Student: The target is the antitoxin Xre/MbcA/ParS-like toxin-binding domain-containing protein from Gammaproteobacteria.

Target sequence: MEIEMAISDTPPEHIVQSALLQNKAESAVGLKIACRIIQQWGASADQIEQILNLPYDLCQEAIEMAEVSLQPDQLHRIALVLDIHASLRSLFMNPDNVKGFITMQNYNAFFAGQTPLELLASGDMDELIRLKEHLSGLLIS

Starting nanobody, numbered sequentially: QVQLQESGGGLVQAGGSLRLSCAVSGIVEGISRTYWYRQAPGKQRELVAIIYSGGIKLYADSAKGRFTISRDNTKNTVYLQMDNLKPEDTAVYYCNAVRGGTRYWGQGTQVTVSS

This is the structural model for those sequences.
Amino acid sequence: MEIEMAISDTPPEHIVQSALLQNKAESAVGLKIACRIIQQWGASADQIEQILNLPYDLCQEAIEMAEVSLQPDQLHRIALVLDIHASLRSLFMNPDNVKGFITMQNYNAFFAGQTPLELLASGDMDELIRLKEHLSGLLIS
Amino acid sequence: QVQLQESGGGLVQAGGSLRLSCAVSGIVEGISRTYWYRQAPGKQRELVAIIYSGGIKLYADSAKGRFTISRDNTKNTVYLQMDNLKPEDTAVYYCNAVRGGTRYWGQGTQVTVSS
């Protein structure tokens, strides 16, 4: 099941990241955006649940809701997804290549034959942080 | 089998408060989430709030800042605390729970807010 969200209703991603730590209404916006991004990466429902540490049905039900109460861990995971997406968009001029990168086996030493999506969907916060930092390194090299 | 019974409705002046209860009986283990809906005369039923078994809570725009959903697991009861009530909150309020993909509804409780 996919989540559809109108682009015109969505603040720029970097503004949403700063605001996720501020209030429940901005957490709802961040959740909607993160769910959309991960679905666009081609993640399954189970993978979305592992990446964000929350029930998949929440992504669907948040679409029409004004506020959501999330735990700090979940807020941090949302912020990391937004950061990773921004980095991928800076690395790849064609958006289709973002999905191609995220879903293909990568034999670089960092990925060791995993797809980036598999690494993200481990459920481990440290793996999200590792990927964010890896992508940041690629941008400056 | 899950059975839901709402209570706590009534007549209240604008600015007042009510706490609605949704008592859940039958096989309660495995309920993934519980909802509050409302339906005003002549309007479509609308979702007000959701509580997930893990404690995540969601609120519609009409409820934010005024309504609080909560759960007491020892009583198997989900509450909707409604503060600063307005005449436009007048509606029949229904609770609804999902267990194993199946949705169960209560009978509803009337809330009337007078000016």
């Amino acid at each position: 099941m996919e989540i559809e969200m109108a682009i015109s209703d969505t603040p720029p991603e970097h503004i949403v990241q700063s605001a996720l730590l501020q209030n429940k209404a901005e957490s709802a916006v961040g959740l909607k955006i993160a769910c959309r991004i991960i679905q666009q990466w081609g993640a399954s429902a189970d993978q979305i649940e592992q990446i964000l540490n929350l029930p998949y049905d929440l992504c669907q039900e948040a679409i029409e809701m004004a506020e959501v109460s999330l735990q700090p861990d979940q807020l941090h995971r949302i912020a990391l997804v937004l950061d990773i997406h921004a980095s991928l968009r800076s690395l790849f001029m064609n958006p289709d290549n973002v999905k191609g990168f995220i879903t293909m086996q990568n034999y670089n030493a960092f990925f060791a034959g995993q797809t980036p999506l598999e690494l993200l969907a481990s459920g481990d916060m440290d793996e999200l942080i590792r990927l964010k930092e890896h992508l940041s390194g690629l941008l400056i090299s | 089998q899950v059975q839901l019974q709402e209570s706590g409705g009534g007549l209240v002046q604008a600015g007042g408060s009510l706490r609605l209860s949704c008592a859940v009986s039958g096989i309660v283990e495995g309920i993934s989430r519980t909802y509050w809906y409302r339906q005003a005369p002549g309007k479509q039923r609308e979702l007000v709030a959701i509580i997930y078994s893990g404690g995540i809570k969601l609120y519609a725009d009409s409820a934010k800042g005024r309504f609080t959903i909560s759960r007491d697991n020892t009583k198997n009861t989900v509450y909707l605390q409604m503060d600063n009530l307005k005449p436009e909150d007048t509606a029949v309020y229904y609770c609804n729970a999902v267990r194993g993909g199946t949705r169960y509804w209560g009978q509803g409780t009337q809330v009337t807010v007078s000016s």

Tutor: Every verdict on binding comes from assessing predicted structures, so contacts and outcomes alike are computed rather than measured.

Student: What do I56->L and L58->I do? Binder I56 touches target L58 and L70, while the binder's own L58 rests on target L58, A62, M65 and V68.

Tutor: They are predicted to impair binding greatly, and no reliable pose emerges. Both substitutions preserve hydrophobicity, so side-chain shape probably matters here.

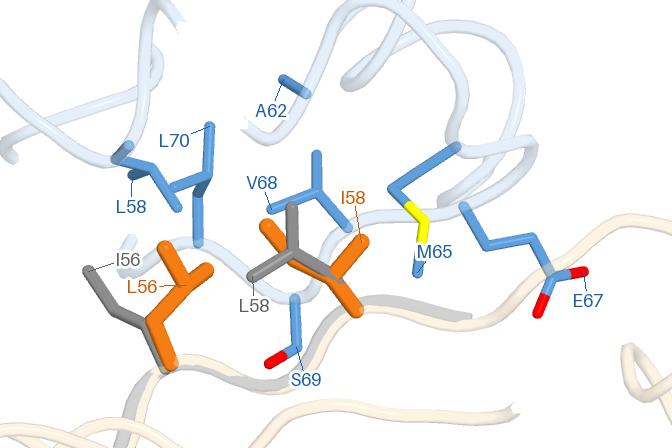
I56->L and L58->I are overlaid on the earlier pose, with old side chains gray, new ones orange, and target residues including L58, M65 and L70 blue. Dashes in these pictures mark polar contacts in a single prediction; the discussion ignores those that don't recur across predictions.

Student: And Y35->A with Y59->K? Binder Y35 hydrogen-bonds to target E61, and binder Y59 pairs its backbone with target A66 and E67.

Tutor: Predicted binding falls sharply, without a convincing complex. Alanine cannot reach target E61, which may contribute, but either substitution could be responsible.

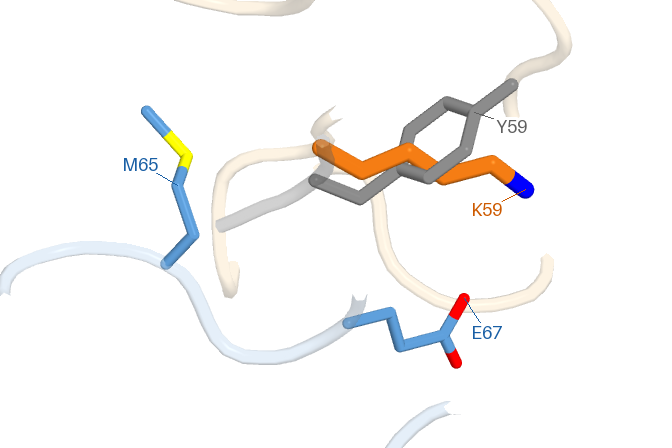
Y59->K is shown with target M65 and E67.

Student: What about I50->K and Y52->K? Binder I50 touches target E61 and M65; binder Y52 lies against target P55 and L58, hydrogen-bonding to E61 and the L58 backbone.

Tutor: This mutant is predicted to impair binding severely, and its placement is uncertain. Despite nearby acids, lysines may be costly to bury against these nonpolar residues.

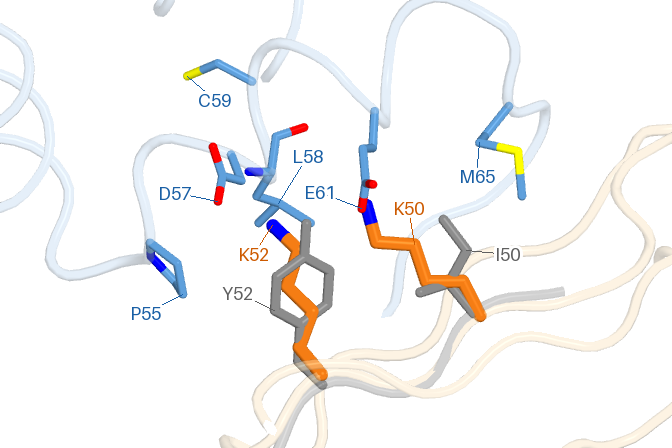
I50->K and Y52->K are overlaid on the earlier pose near target P55, L58, E61 and M65.

Student: Suppose I56->L comes with L58->Y, changing the pair that covers target L58, A62, M65, V68 and L70?

Tutor: Modelled binding is far weaker. The nanobody docks differently, its L56 on target I33 and its Y58 on target A25 and V29. Tyrosine may be too bulky for the original site, though I56->L is also suspect.

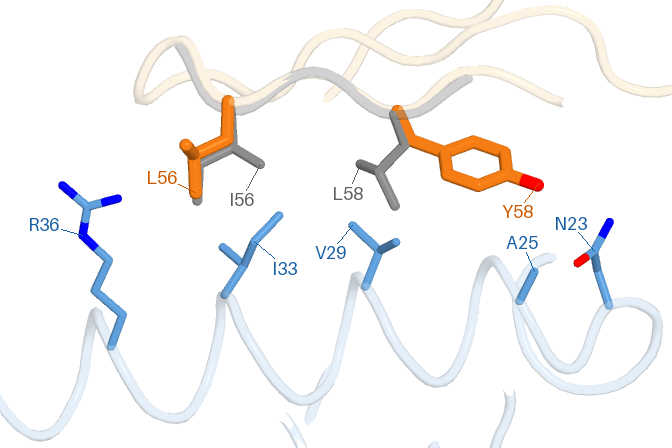
I56->L and L58->Y appear near target A25, V29 and I33, with the old binder overlaid on the new pose.

Student: How about R33->S with Y59->H? Binder R33 forms salt bridges with target D57 and E61, and binder Y59 leans on target E67.

Tutor: A large impairment is predicted, with no dependable pose. Losing the positive charge facing both acids is a plausible cause.

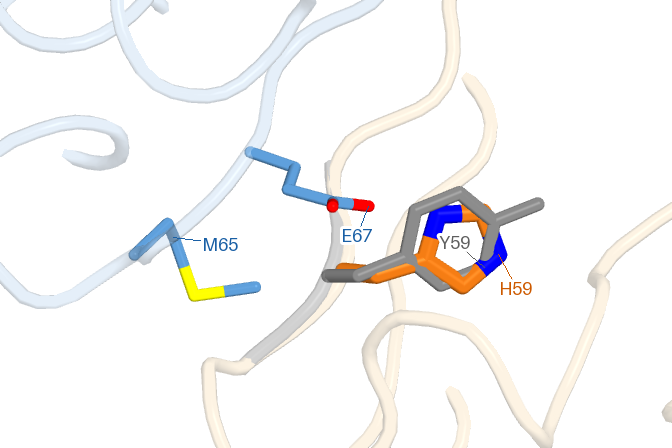
Y59->H is overlaid on the earlier pose beside target M65 and E67.

Student: And G54->N with Y59->W? Binder G54 has no consistent contact, while binder Y59 runs alongside target A66 and E67.

Tutor: The pair is predicted to improve binding and becomes the running best. Binder W59 keeps the backbone bonds and touches target K24, E67, V68 and S69; binder N54 grazes target P55, Q71 and Q74. The broader ring may help, although neither substitution is isolated.

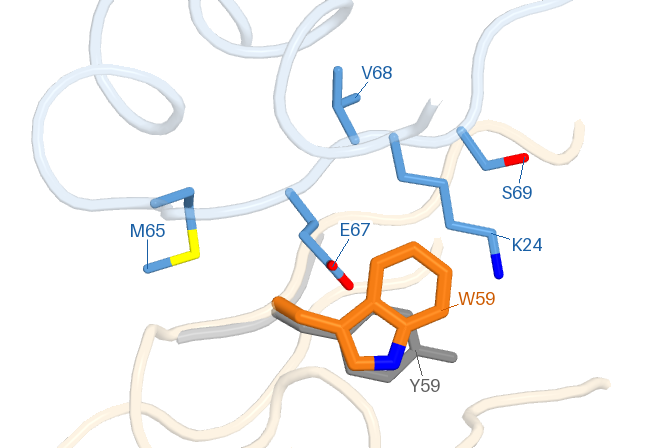
Y59->W is shown with target K24, E67, V68 and S69.

Student: What follows from Y52->V and L58->K? Binder Y52 meets target P55, L58 and E61, and binder L58 covers the patch around target A62 and V68.

Tutor: Expected binding drops far below the running best, and no clear pose remains. Removing a ring and putting charge against a hydrophobic patch could both hurt.

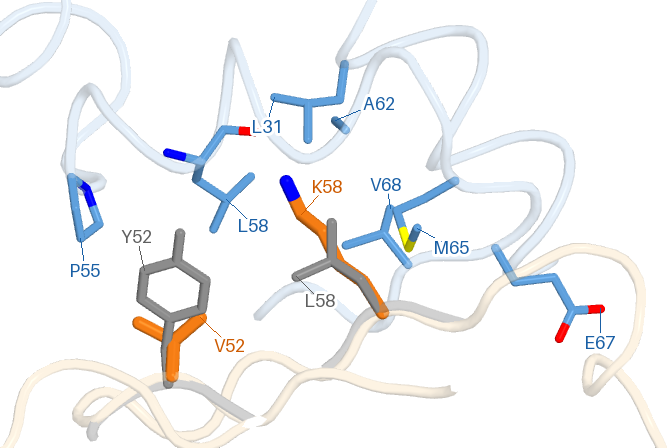
Y52->V and L58->K are overlaid on the earlier pose near target P55, L58, A62 and V68.

Student: What of I56->W and K57->M? Binder I56 now touches target L58, L70 and Q74, and binder K57 shares a backbone hydrogen bond with target S69.

Tutor: Predicted binding improves, so both carry forward. Binder W56 keeps those neighbours, adds target L54 and P55, and hydrogen-bonds to target Q71. Binder M57 retains the backbone bond and nestles against target S69. Binder N54 gains a backbone bond to target Q71, while binder Y52 loses its bond to the target L58 backbone. Fuller packing probably explains the gain.

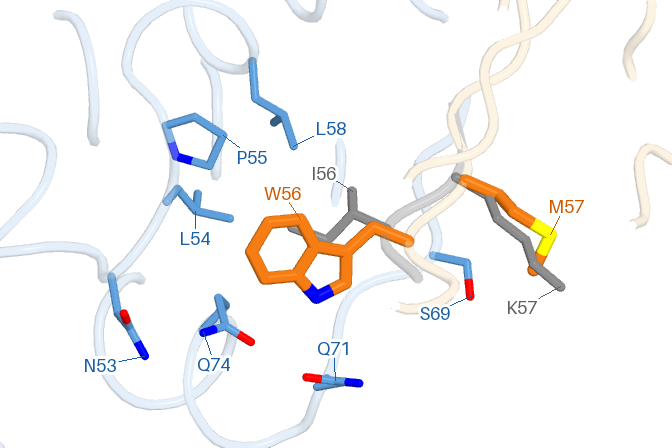
I56->W and K57->M are shown with target L54, P55, S69 and Q71.

Student: And Y35->L with W59->E? Binder Y35 bonds to target E61, and binder W59 spans target K24 and E67 through S69.

Tutor: They are predicted to impair binding heavily, leaving the docking unresolved. Leucine cannot make that hydrogen bond, and glutamate may be repelled by target E67.

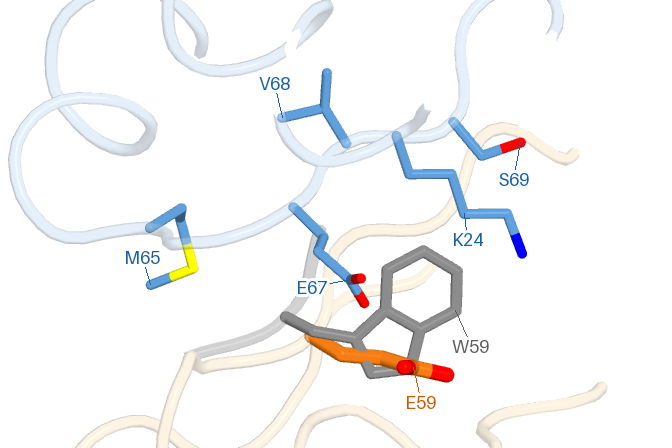
W59->E is overlaid on the earlier pose near target K24, E67 and S69.

Student: How do R33->K and T34->I fare? Binder R33 bridges target D57 and E61; binder T34 has no regular partner on the target.

Tutor: This mutant is predicted to impair binding. Binder K33 keeps both salt bridges and binder I34 gains no lasting contact, so the contacts don't explain the loss.

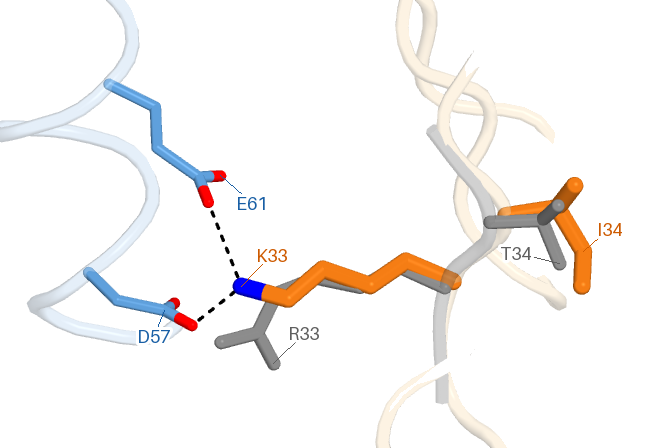
R33->K and T34->I are shown with target D57 and E61.

Student: What about Y35->R with R103->Q? Binder Y35 hydrogen-bonds to target E61, while binder R103, in CDR3, makes no persistent contact.

Tutor: Together they are predicted to improve binding, giving a new running best. Binder R35 forms a salt bridge with target E61, and binder Q103 remains unengaged. Charge pairing is the likely benefit, though R103->Q may contribute.

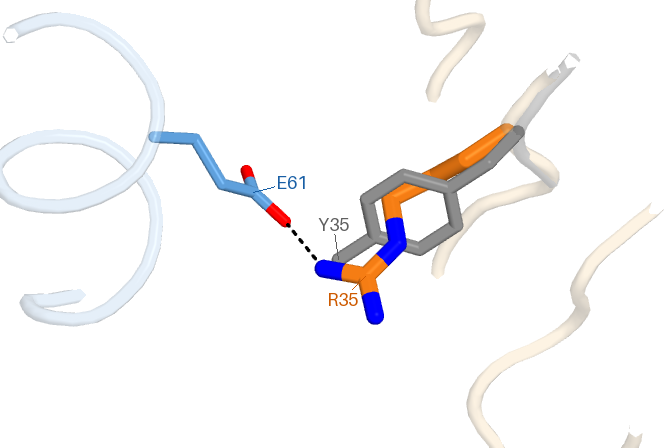
Y35->R is shown with target E61.

Student: And Y52->K with G55->Q? Binder Y52 contacts target P55, L58 and E61, and binder G55 just brushes target S69.

Tutor: Modelled binding suffers greatly, with no trustworthy pose. Every mutant so far lacking a ring at binder position 52 fares poorly, suggesting it matters, though each carries another substitution.

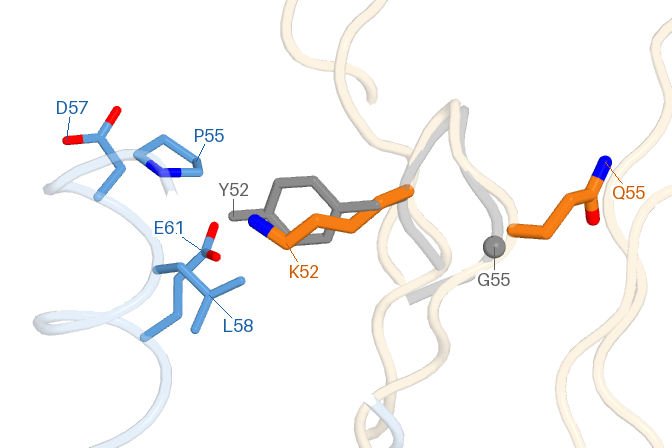
Y52->K and G55->Q are overlaid on the earlier pose near target P55, L58 and E61.

Student: What happens with N54->L and W59->H? Binder N54 skims target Q71, and binder W59 rests on target K24, E67 and S69.

Tutor: Predicted binding is about unchanged, so the running best stands. Binder H59 loses the packing but keeps its backbone bonds. Target Q71 bonds to the binder's L54 backbone instead of its W56, and binder R33, I50 and Y52 gain contacts that may compensate.

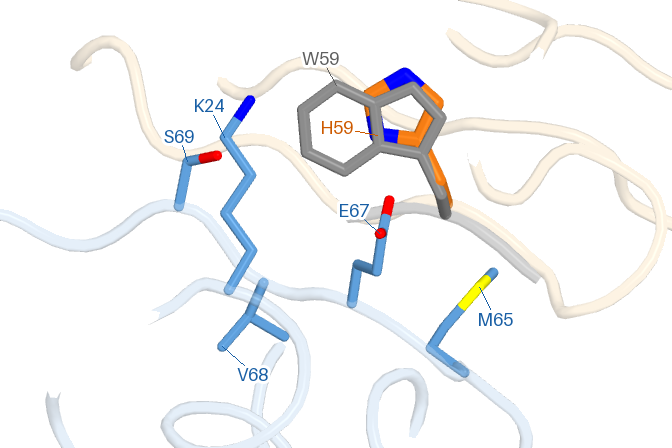
W59->H is shown with target K24, E67 and S69.

Student: And R35->G with L58->I? Binder R35 pairs with target E61, and binder L58 sits against target L58, A62, M65 and V68.

Tutor: A severe loss of binding is predicted, without a credible complex. Glycine cannot form the salt bridge, and isoleucine, branching closer to the backbone, may fit the patch poorly.

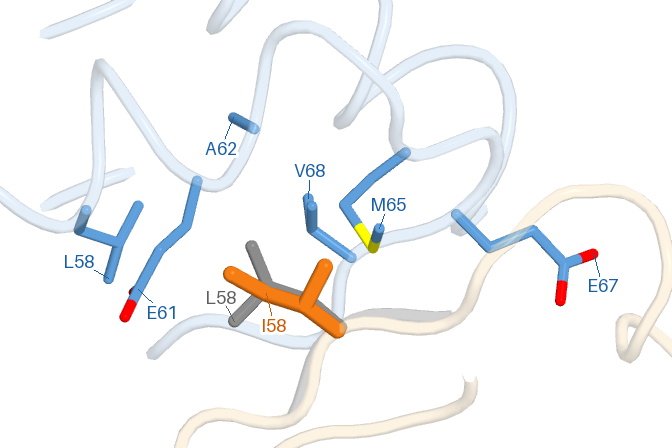
L58->I is overlaid on the earlier pose near target L58, A62, M65 and V68.

Student: How about R33->L and W56->Y? Binder R33 engages target D57 and E61, and binder W56 covers target L54, P55, L58, L70, Q71 and Q74.

Tutor: These are predicted to impair binding greatly, and the pose is undetermined. As with serine at binder position 33, lost charge is a likely factor, but tyrosine's share is unknown.

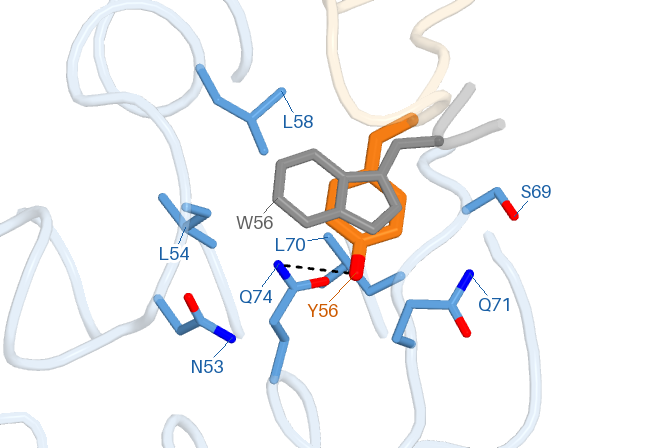
W56->Y is shown with target L54, L58, L70 and Q71.

Student: What about Y52->F and W56->F? Both old binder rings touch target P55 and L58, and they hydrogen-bond to target E61 and Q71, respectively.

Tutor: Expected binding stays about level, and neither substitution is kept. Binder F52 touches target P55, D57, L58 and E61, while binder F56 keeps tryptophan's neighbours. Both hydrogen bonds disappear, suggesting ring packing matters more, though added contacts from binder R33, I50 and L58 may compensate.

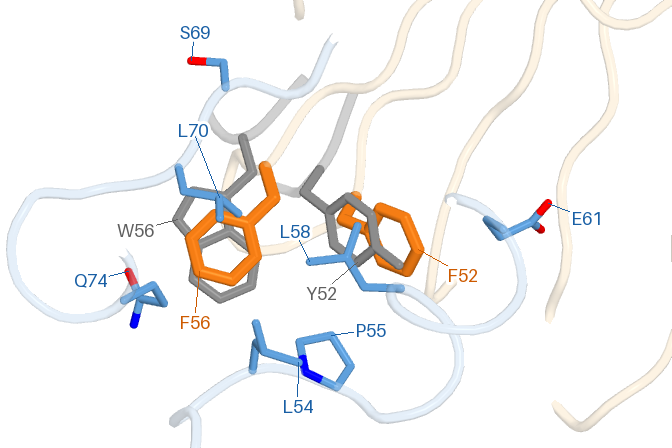
Y52->F and W56->F are shown with target P55, L58, E61 and L70.

Student: Which design is best overall?

Tutor: It carries Y35->R, G54->N, I56->W, K57->M, Y59->W and R103->Q, and is predicted to bind far better than the start: QVQLQESGGGLVQAGGSLRLSCAVSGIVEGISRTRWYRQAPGKQRELVAIIYSNGWMLWADSAKGRFTISRDNTKNTVYLQMDNLKPEDTAVYYCNAVRGGTQYWGQGTQVTVSS

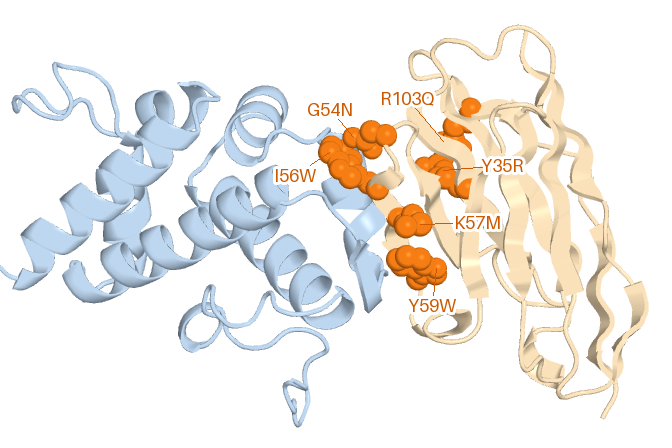
The final complex shows the target in pale blue and the binder in pale orange, with side chains changed from the start as orange spheres.

Student: So what does this target want from a binder?

Tutor: Since substitutions come in pairs, individual preferences are inferences. In CDR1, the predictions favor arginines at binder positions 33 and 35, facing the acidic D57 and E61 on the target's helix.

In CDR2, they favor aromatic rings at binder positions 52 and 56, around target P55 and L58, and leucine at binder position 58 against target L58, A62, M65 and V68. Binder positions 57 and 59 pair their backbones with the target strand from A66 to S69. Methionine and tryptophan add packing there, although histidine at 59 is tolerated alongside N54->L.

The predictions argue against stripping the binder's CDR1 of partners for those acids, replacing its ring at 52 with lysine or valine, reshaping or charging its L58, or putting lysine or glutamate at its position 59.